Side-chain preferences of a minibinder against a RusA-like resolvase

The target was a RusA-like resolvase from Caudoviricetes: MSAAQVSFWAAGVPLPQGSKRIGRNRATGSPVLIDDNAALKSWREVVDHYARQAVKGRERLDEPCAVDLTFYMPRPAGHYRKDGVTLRASAPALWCAVKPDVDKLSRAVLDSLTSAGVWAEDSRAVILRASMQYAALPHEAGVAVLVSALGEGVAA

The starting minibinder was: QLDLDRPFSKDELDRGYAFIEKSPEYQERVQELLEGVSAEDMRAAYEAYRRLYREFVLEFLAQQ

The predicted pose of the binder on its target:
């Protein structure tokens, strides 16, 4: 472990960057554009919080970085038996191959890493590896984040 | 005397999660699981996280 590394776990429902929806003003019935951003802000605040703790007292990374993101997504209710906790045999065992898109989930995390001061700017992320798996239990959802400084690559 | 394979009811999970959200000890130990972990080791780290989660919830429930 000679290269600088920032790592943390952020528990919660991972949410994608850029969500918007049409809502209604209850008093008037008029449509209004509502960002899905209250929930997204809460999610990004969780990621930001743990990112800041992980880099506390350290200089921002100002060198090429690899970013590894593993998303553990909550399962829809239909994956479970009536007890709400036992998986049906038909439920996917591992991979979450449904919306939201992994690239949009990744963007929200990368933006939080920038806000938290993990790196000088997100262009330092020259390798991004991201995956979406299902969490086994609802409260096990979240993202594991690794940011590793890369040495100057000679043997490319 | 913890049974890590014991199924939880939904209510037990919700109560356990509420306890865990307020537990600085749990939060600190979760973050320690990722220290020095490489990308290759992430699945093992996540399984250790799941085990730690269940241990804390089961201990909490046993002390009710």
């Amino acid at each position: 472990m000679s290269a600088a590394q920032v790592s943390f776990w952020a528990a919660g429902v991972p949410l994608p960057q850029g969500s918007k929806r049409i809502g209604r003003n209850r008093a008037t019935g008029s449509p209004v554009l509502i960002d899905d951003n209250a929930a997204l802000k809460s999610w990004r605040e969780v990621v930001d919080h743990y990112a800041r703790q992980a880099v506390k007292g350290r200089e921002r990374l100002d060198e090429p970085c690899a970013v590894d993101l593993t998303f553990y997504m909550p399962r829809p209710a239909g994956h479970y038996r009536k007890d709400g906790v036992t998986l049906r045999a038909s439920a996917p065992a591992l991979w979450c191959a449904v919306k939201p898109d992994v690239d949009k989930l990744s963007r929200a995390v990368l933006d939080s890493l920038t806000s938290a001061g993990v790196w000088a700017e997100d262009s330092r992320a020259v390798i991004l590896r991201a995956s979406m798996q299902y969490a086994a239990l609802p409260h096990e959802a979240g993202v594991a984040v690794l940011v590793s400084a890369l040495g100057e690559g000679v043997a490319a | 005397q913890l049974d890590l394979d014991r199924p939880f009811s939904k209510d037990e999970l919700d109560r356990g999660y509420a306890f865990i959200e307020k537990s600085p000890e749990y939060q600190e130990r979760v973050q320690e699981l990722l220290e020095g972990v490489s990308a290759e080791d992430m699945r093992a780290a996540y399984e250790a996280y799941r085990r730690l989660y269940r241990e804390f919830v089961l201990e909490f429930l046993a002390q009710q």

All structures and outcomes below are computed predictions, unverified by experiment.

The first candidate, Tyr53→Phe, fell below the starting design in predicted binding. Tyr53, in the binder's third helix, had rested against the target's His139. Phenylalanine keeps the ring and drops only the hydroxyl, yet the mutant could not be placed reliably on the target, so there were no new contacts to explain the decline. The starting design remained the template, meaning the best design so far and the one that received the next mutation.

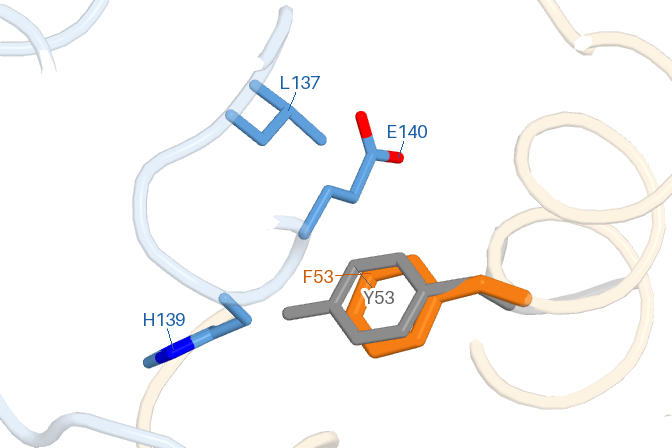
Tyr53→Phe, with the old side chain in gray, the new one in orange, and target residues Leu137, His139 and Glu140 in blue. Dashes in these pictures mark polar contacts in a single prediction; a bond that most other predictions lack is treated as absent in the text.

With Glu35→Ser, predicted binding improved over the template. In the loop between the second and third helices, the glutamate had only grazed the target's Ser7, whereas the serine settled against it. A short polar side chain may simply fit better beside that strand. The backbone hydrogen bond to Ser7 passed from binder Leu34 to Gly36, and binder Arg43 reached target Leu94, although Gln31 and Leu34 let go of target Phe8. This candidate became the template.

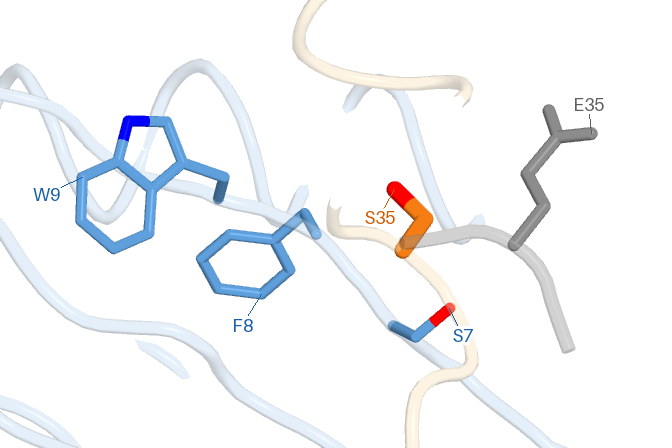
Glu35→Ser beside target Ser7, Phe8 and Trp9, with the old binder laid onto the new pose.

The Lys10→Leu mutant had greatly diminished predicted binding. Lys10, in the first helix, had made only glancing contact with the target's Asp83 and Val85, and the leucine version gave no dependable pose. A positive charge near Asp83 may have helped, but such light contacts do not account for so large a drop. Lysine was kept.

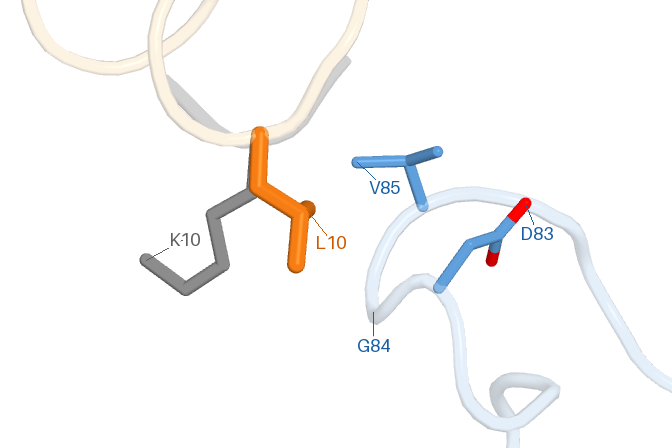
Lys10→Leu near target Asp83, Gly84 and Val85, with the variant laid onto the earlier design's pose.

The prediction for Tyr53→Leu placed it above the template. Where tyrosine had leaned on the target's His139, leucine only brushed His139 and Glu140. The gains came elsewhere: binder Lys10 met target Val85, binder Asp14 hydrogen-bonded to His139, and binder Tyr46 closed against Glu140. Since phenylalanine had fared worse here, losing the hydroxyl is an unlikely explanation; a smaller, nonaromatic side chain may have let its neighbors settle. Leu53 was carried forward with Ser35.

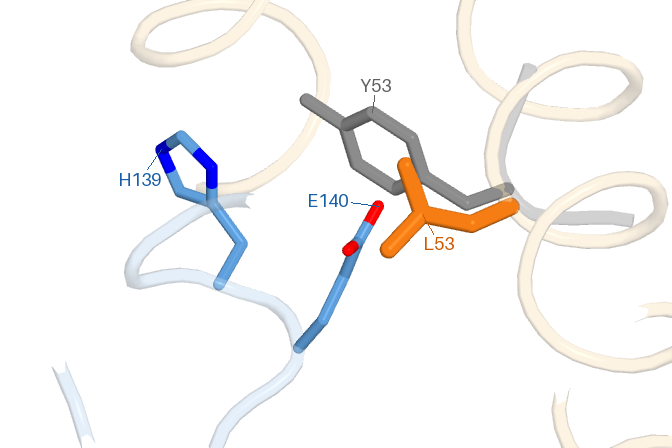
Tyr53→Leu beside target His139 and Glu140.

For Gly16→Phe, modelled binding improved relative to the template. This first-helix glycine had made no lasting contact, while the new ring lay against the target's His139. The pose shifted, bringing binder Phe8 and Leu13 onto His139 too, and binder Tyr17 onto target Ala11. In exchange, the binder gave up the contacts of Lys10 with target Val85 and Leu13 with target Leu137, along with the hydrogen bond from Asp14 to His139. Phenylalanine plausibly helped build a nonpolar cradle for the histidine, and it also suits a helix better than glycine does. The template now carried Phe16, Ser35 and Leu53.

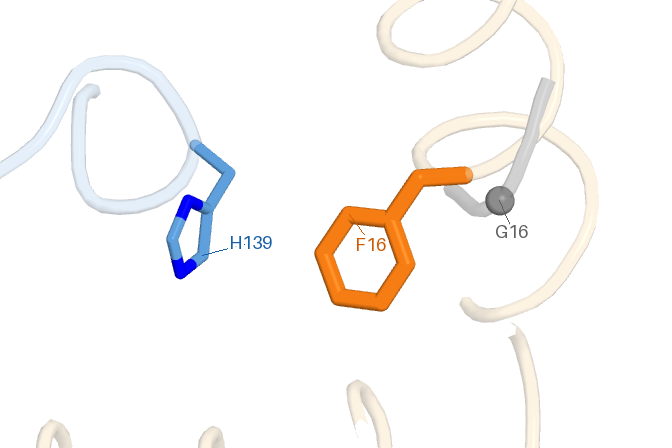
Gly16→Phe beside target His139, with the old binder laid onto the new pose.

The Val57→Met mutant was predicted to bind far more weakly and was dropped. Both side chains touched the target's His139 from the third helix, but with methionine the pose moved. Binder Gln27 lost target Gln53, and binder Gln31 lost both target Ala54 and its hydrogen bond to the backbone of target Ser7. The longer side chain may have needed room that could only be found by displacing the second helix.

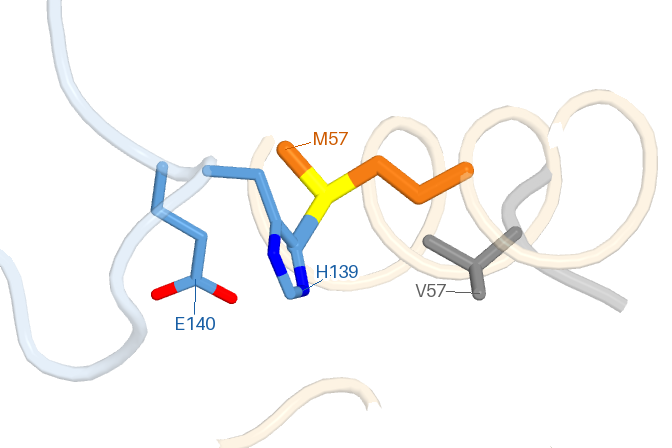
Val57→Met next to target His139 and Glu140.

Gln31→Trp ranked below the template in computed binding. From the second helix, the glutamine had hydrogen-bonded to the backbone of the target's Ser7 and touched Ala54; tryptophan merely lay against Ser7. Binder Tyr26 and Val30 gained contacts with target Trp9, and binder Gly36 took over from Leu34 at Ser7, but Gln27 left target Gln53. The added bulk apparently did not repay the loss of a well-placed amide, and Gln31 stayed.

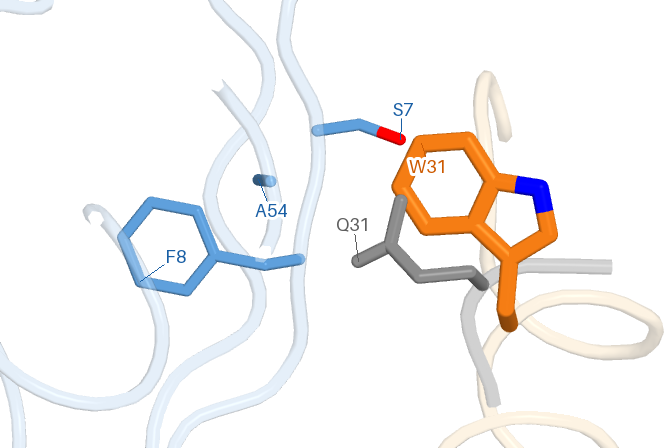
Gln31→Trp with target Ser7, Phe8 and Ala54.

With Tyr17→Val, predicted binding deteriorated sharply. This first-helix tyrosine had bridged two parts of the target, covering Ala11 and Gly12 while hydrogen-bonding to the backbone of Pro138. No trustworthy pose emerged for the mutant. Valine is probably too short to span that gap, and its side chain cannot form a hydrogen bond. The template kept Tyr17.

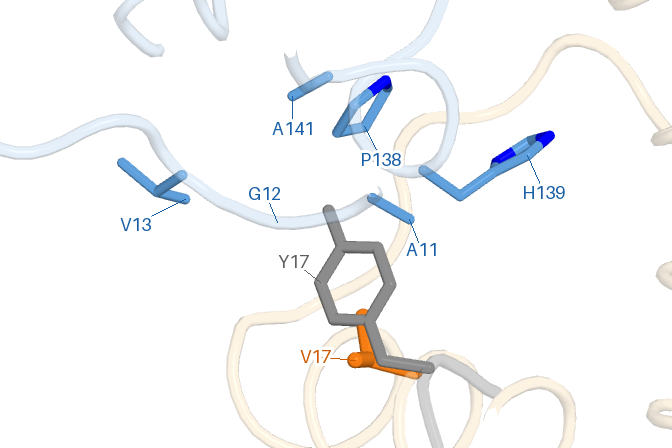
Tyr17→Val among target Ala11, Gly12, Val13, Pro138, His139 and Ala141.

In the Glu21→Arg mutant, predicted binding was essentially preserved. The glutamate, in the first helix, had formed a salt bridge with the target's Lys41. Arginine gave that up but still lay against target His49 and Tyr50 and kept the backbone hydrogen bond to His49. Backbone bonds from binder Leu34 to target Ser7 and from binder Val37 to target Ala4 also disappeared. Tolerance of a reversed charge suggests that packing mattered more here than the salt bridge. With no clear gain, the mutation was not adopted.

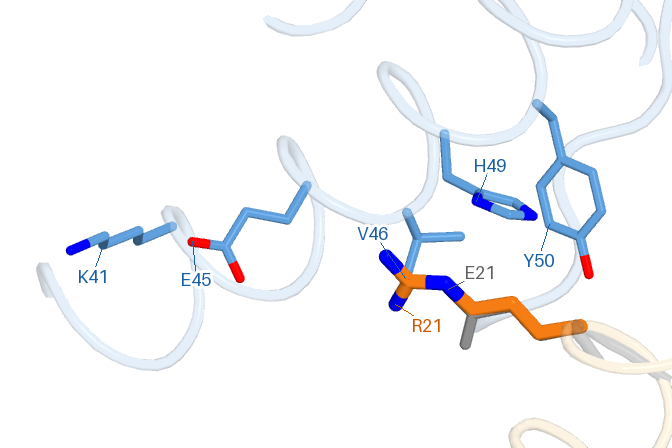
Glu21→Arg facing target Lys41, Glu45, Val46, His49 and Tyr50.

The calculation put Tyr49→Arg far below the template. In the third helix, Tyr49 had both pressed against and hydrogen-bonded to the target's Trp9. Arginine still touched Trp9 but bonded to the backbone of target Glu140 instead. Binder Gln27 and Gly36 picked up contacts, while Tyr26, Val37 and Met42 lost theirs with target Tyr50, Ala4 and Thr70, respectively. A flexible, charged side chain seems a poor substitute for the tyrosine ring at this spot, and Tyr49 was retained.

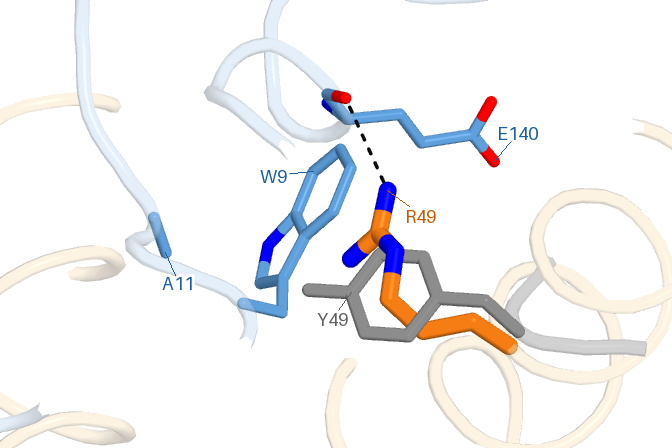
Tyr49→Arg beside target Trp9, Ala11 and Glu140.

For Met42→Ala, expected binding fell steeply. Methionine had stretched from the third helix across the target's strand residues Thr70, Ala144 and Leu146, whereas alanine scarcely reached Thr70 and Tyr72. The truncation likely left a largely hydrophobic patch uncovered. Binder Val37 also lost its backbone bond to target Ala4, and new contacts from binder Gln27 to target His49 and Tyr50 did not compensate. The template was unchanged.

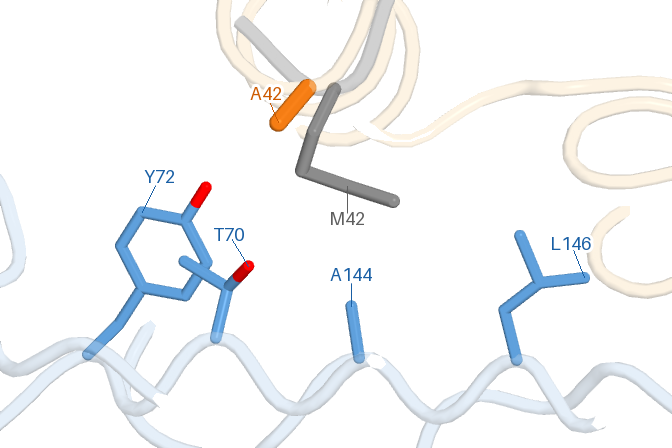
Met42→Ala over target Thr70, Tyr72, Ala144 and Leu146.

The Gly36→Leu mutant showed diminished binding in the prediction and was set aside. The loop glycine had just skimmed the target's Ala3 and Ala4, and leucine found no steady partner. The neighboring Val37 lost its backbone pairing with target Ala4, and binder Met42 slipped off target Thr70. Glycine can adopt backbone angles that other residues disfavor, which this loop may need.

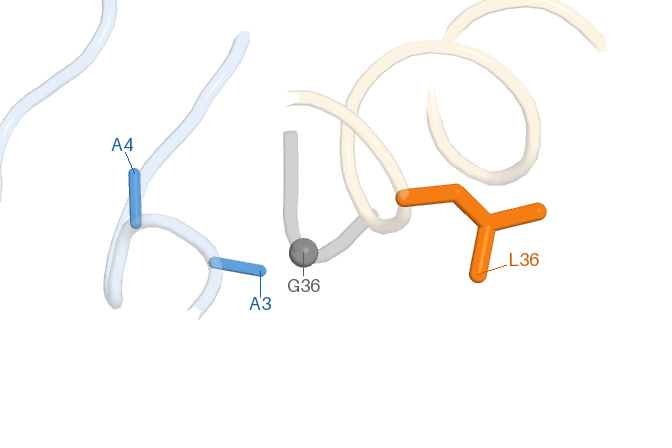
Gly36→Leu near target Ala3 and Ala4.

Asp5→Val came out about level with the template in predicted binding. Either residue, in the binder's N-terminal loop, made only faint contact with the target's Val85, so charge probably counted for little at this edge. Binder Tyr46 and Arg50 lost their contacts with target Ala136 at no evident cost. Asp5 was left in place.

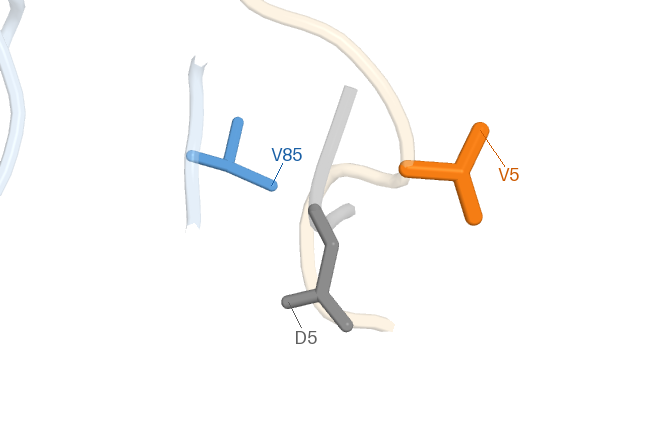
Asp5→Val near target Val85.

With Tyr26→Ile, modelled binding became much worse. The tyrosine had reached from the second helix to the target's Tyr50, while isoleucine held no stable contact, presumably lacking the ring's reach and flat face. Binder Gln27 moved onto Tyr50 and Tyr17 onto target His139, but binder Gln31, Met42 and Leu53 came away from target Ala54, Thr70 and His139, respectively. The template kept its tyrosine.

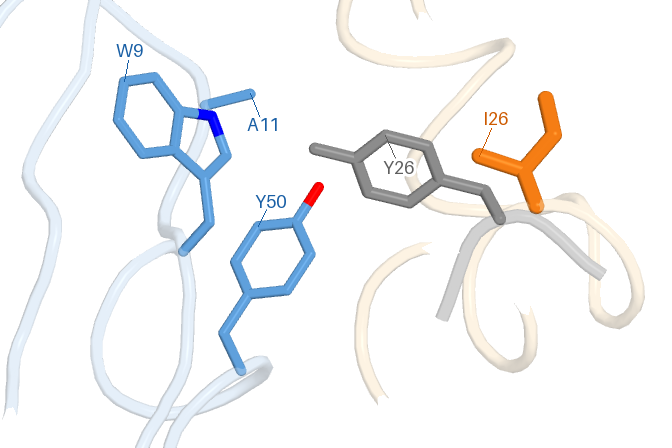
Tyr26→Ile with target Trp9, Ala11 and Tyr50.

The Asp14→Glu mutant retained roughly the template's predicted binding. Aspartate in the first helix had touched the target's Leu40, and the longer glutamate had no consistent contact. Binder Gln27 gained a hydrogen bond to target His49 as binder Val37 lost its bond to target Ala4. An acid against a leucine probably contributed little to begin with. The mutation was not carried forward.

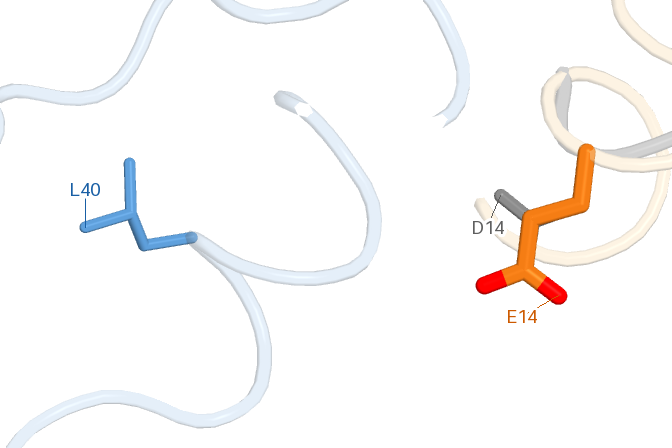
Asp14→Glu near target Leu40.

Modelling placed Met42→Phe below the template. The ring kept the target's Ala144 and Leu146 but missed Thr70, and the backbone of binder Val37 switched its hydrogen bond from target Ala4 to Gln5. The penalty was milder than with alanine, suggesting that hydrophobic bulk does part of the job and that methionine's flexible chain follows this surface better. Met42 stayed.

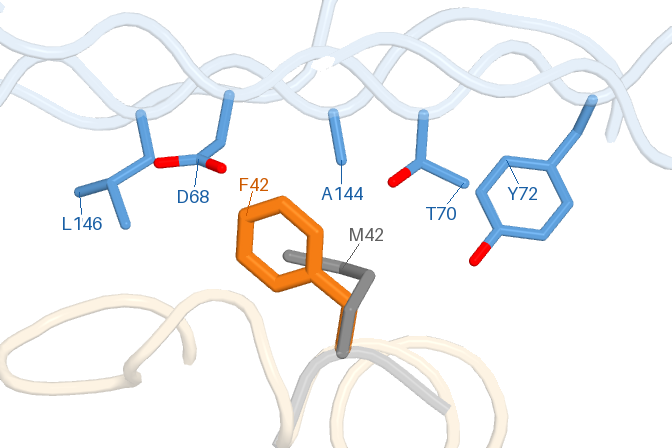
Met42→Phe over target Asp68, Thr70, Tyr72, Ala144 and Leu146.

For Tyr46→Lys, predicted binding deteriorated severely. From the third helix, Tyr46 had nestled against the target's Trp9 and Tyr72 and hydrogen-bonded to the backbone of Ala136. The lysine version had no convincing bound arrangement and was discarded. It probably suffered from putting a charge where an aromatic ring had joined two others.

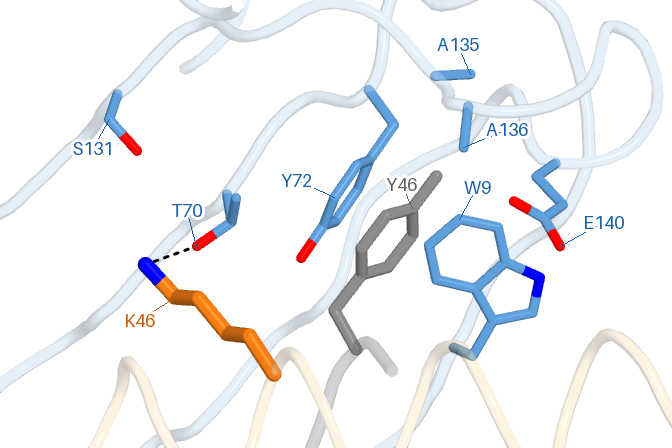
Tyr46→Lys among target residues including Trp9, Tyr72, Ala136 and Glu140.

The Gly36→Ile mutant had much weaker computed binding and was not kept. Like leucine, isoleucine made no lasting contact where glycine had skimmed the target's Ala3 and Ala4. Binder Val37 again lost its pairing with Ala4, and binder Glu21 lost its backbone bond to target His49. The Ala4 pairing had also vanished in neutral candidates, so its loss alone is not a sufficient explanation. Loop strain would fit both substitutions, since β-branched isoleucine restricts the backbone more than leucine does.

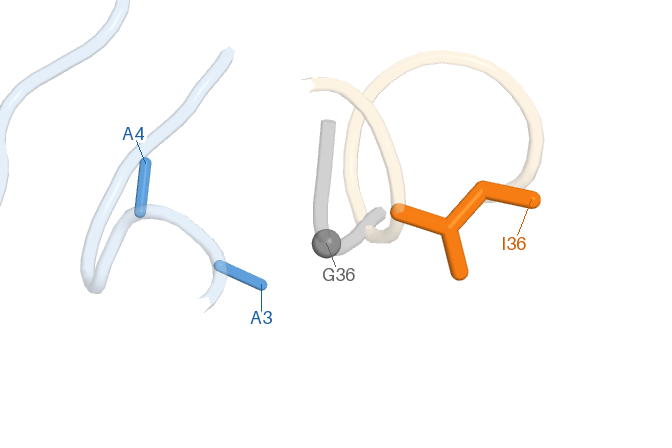
Gly36→Ile near target Ala3 and Ala4.

The best design overall was Gly16→Phe/Glu35→Ser/Tyr53→Leu, which ranked far above the start in predicted binding and had a confidently modelled interface: QLDLDRPFSKDELDRFYAFIEKSPEYQERVQELLSGVSAEDMRAAYEAYRRLLREFVLEFLAQQ

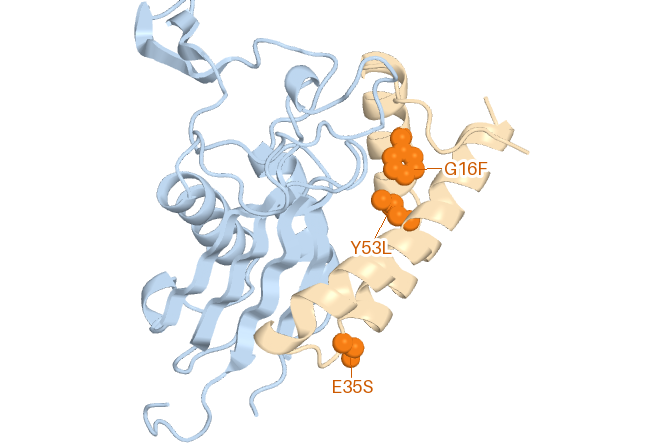
The final complex, with the target in pale blue, the binder in pale orange and the side chains that differ from the start as orange spheres.

Against this target, the predictions favor a binder that surrounds His139 with nonpolar side chains of suitable size: phenylalanine at binder position 16, supported by Phe8 and Leu13, with leucine rather than an aromatic ring at 53 and valine rather than methionine at 57. They also favor binder tyrosines at 17, across target Ala11, Gly12 and Pro138; at 26, against target Tyr50; and at 46 and 49, around target Trp9. The target patch of Thr70, Ala144 and Leu146 was best served by a flexible methionine at binder position 42. Along the target's N-terminal stretch, the preferred binder residues were a hydrogen-bonding Gln31, a small Ser35 and glycine at 36.

Binder positions 5, 14 and 21 each tolerated the one substitution tried. The predictions argue against replacing the tyrosines at 17, 26, 46 and 49 with short branched or charged residues, shrinking or stiffening Met42, putting bulk at 31 or 36, and exchanging Lys10 for leucine.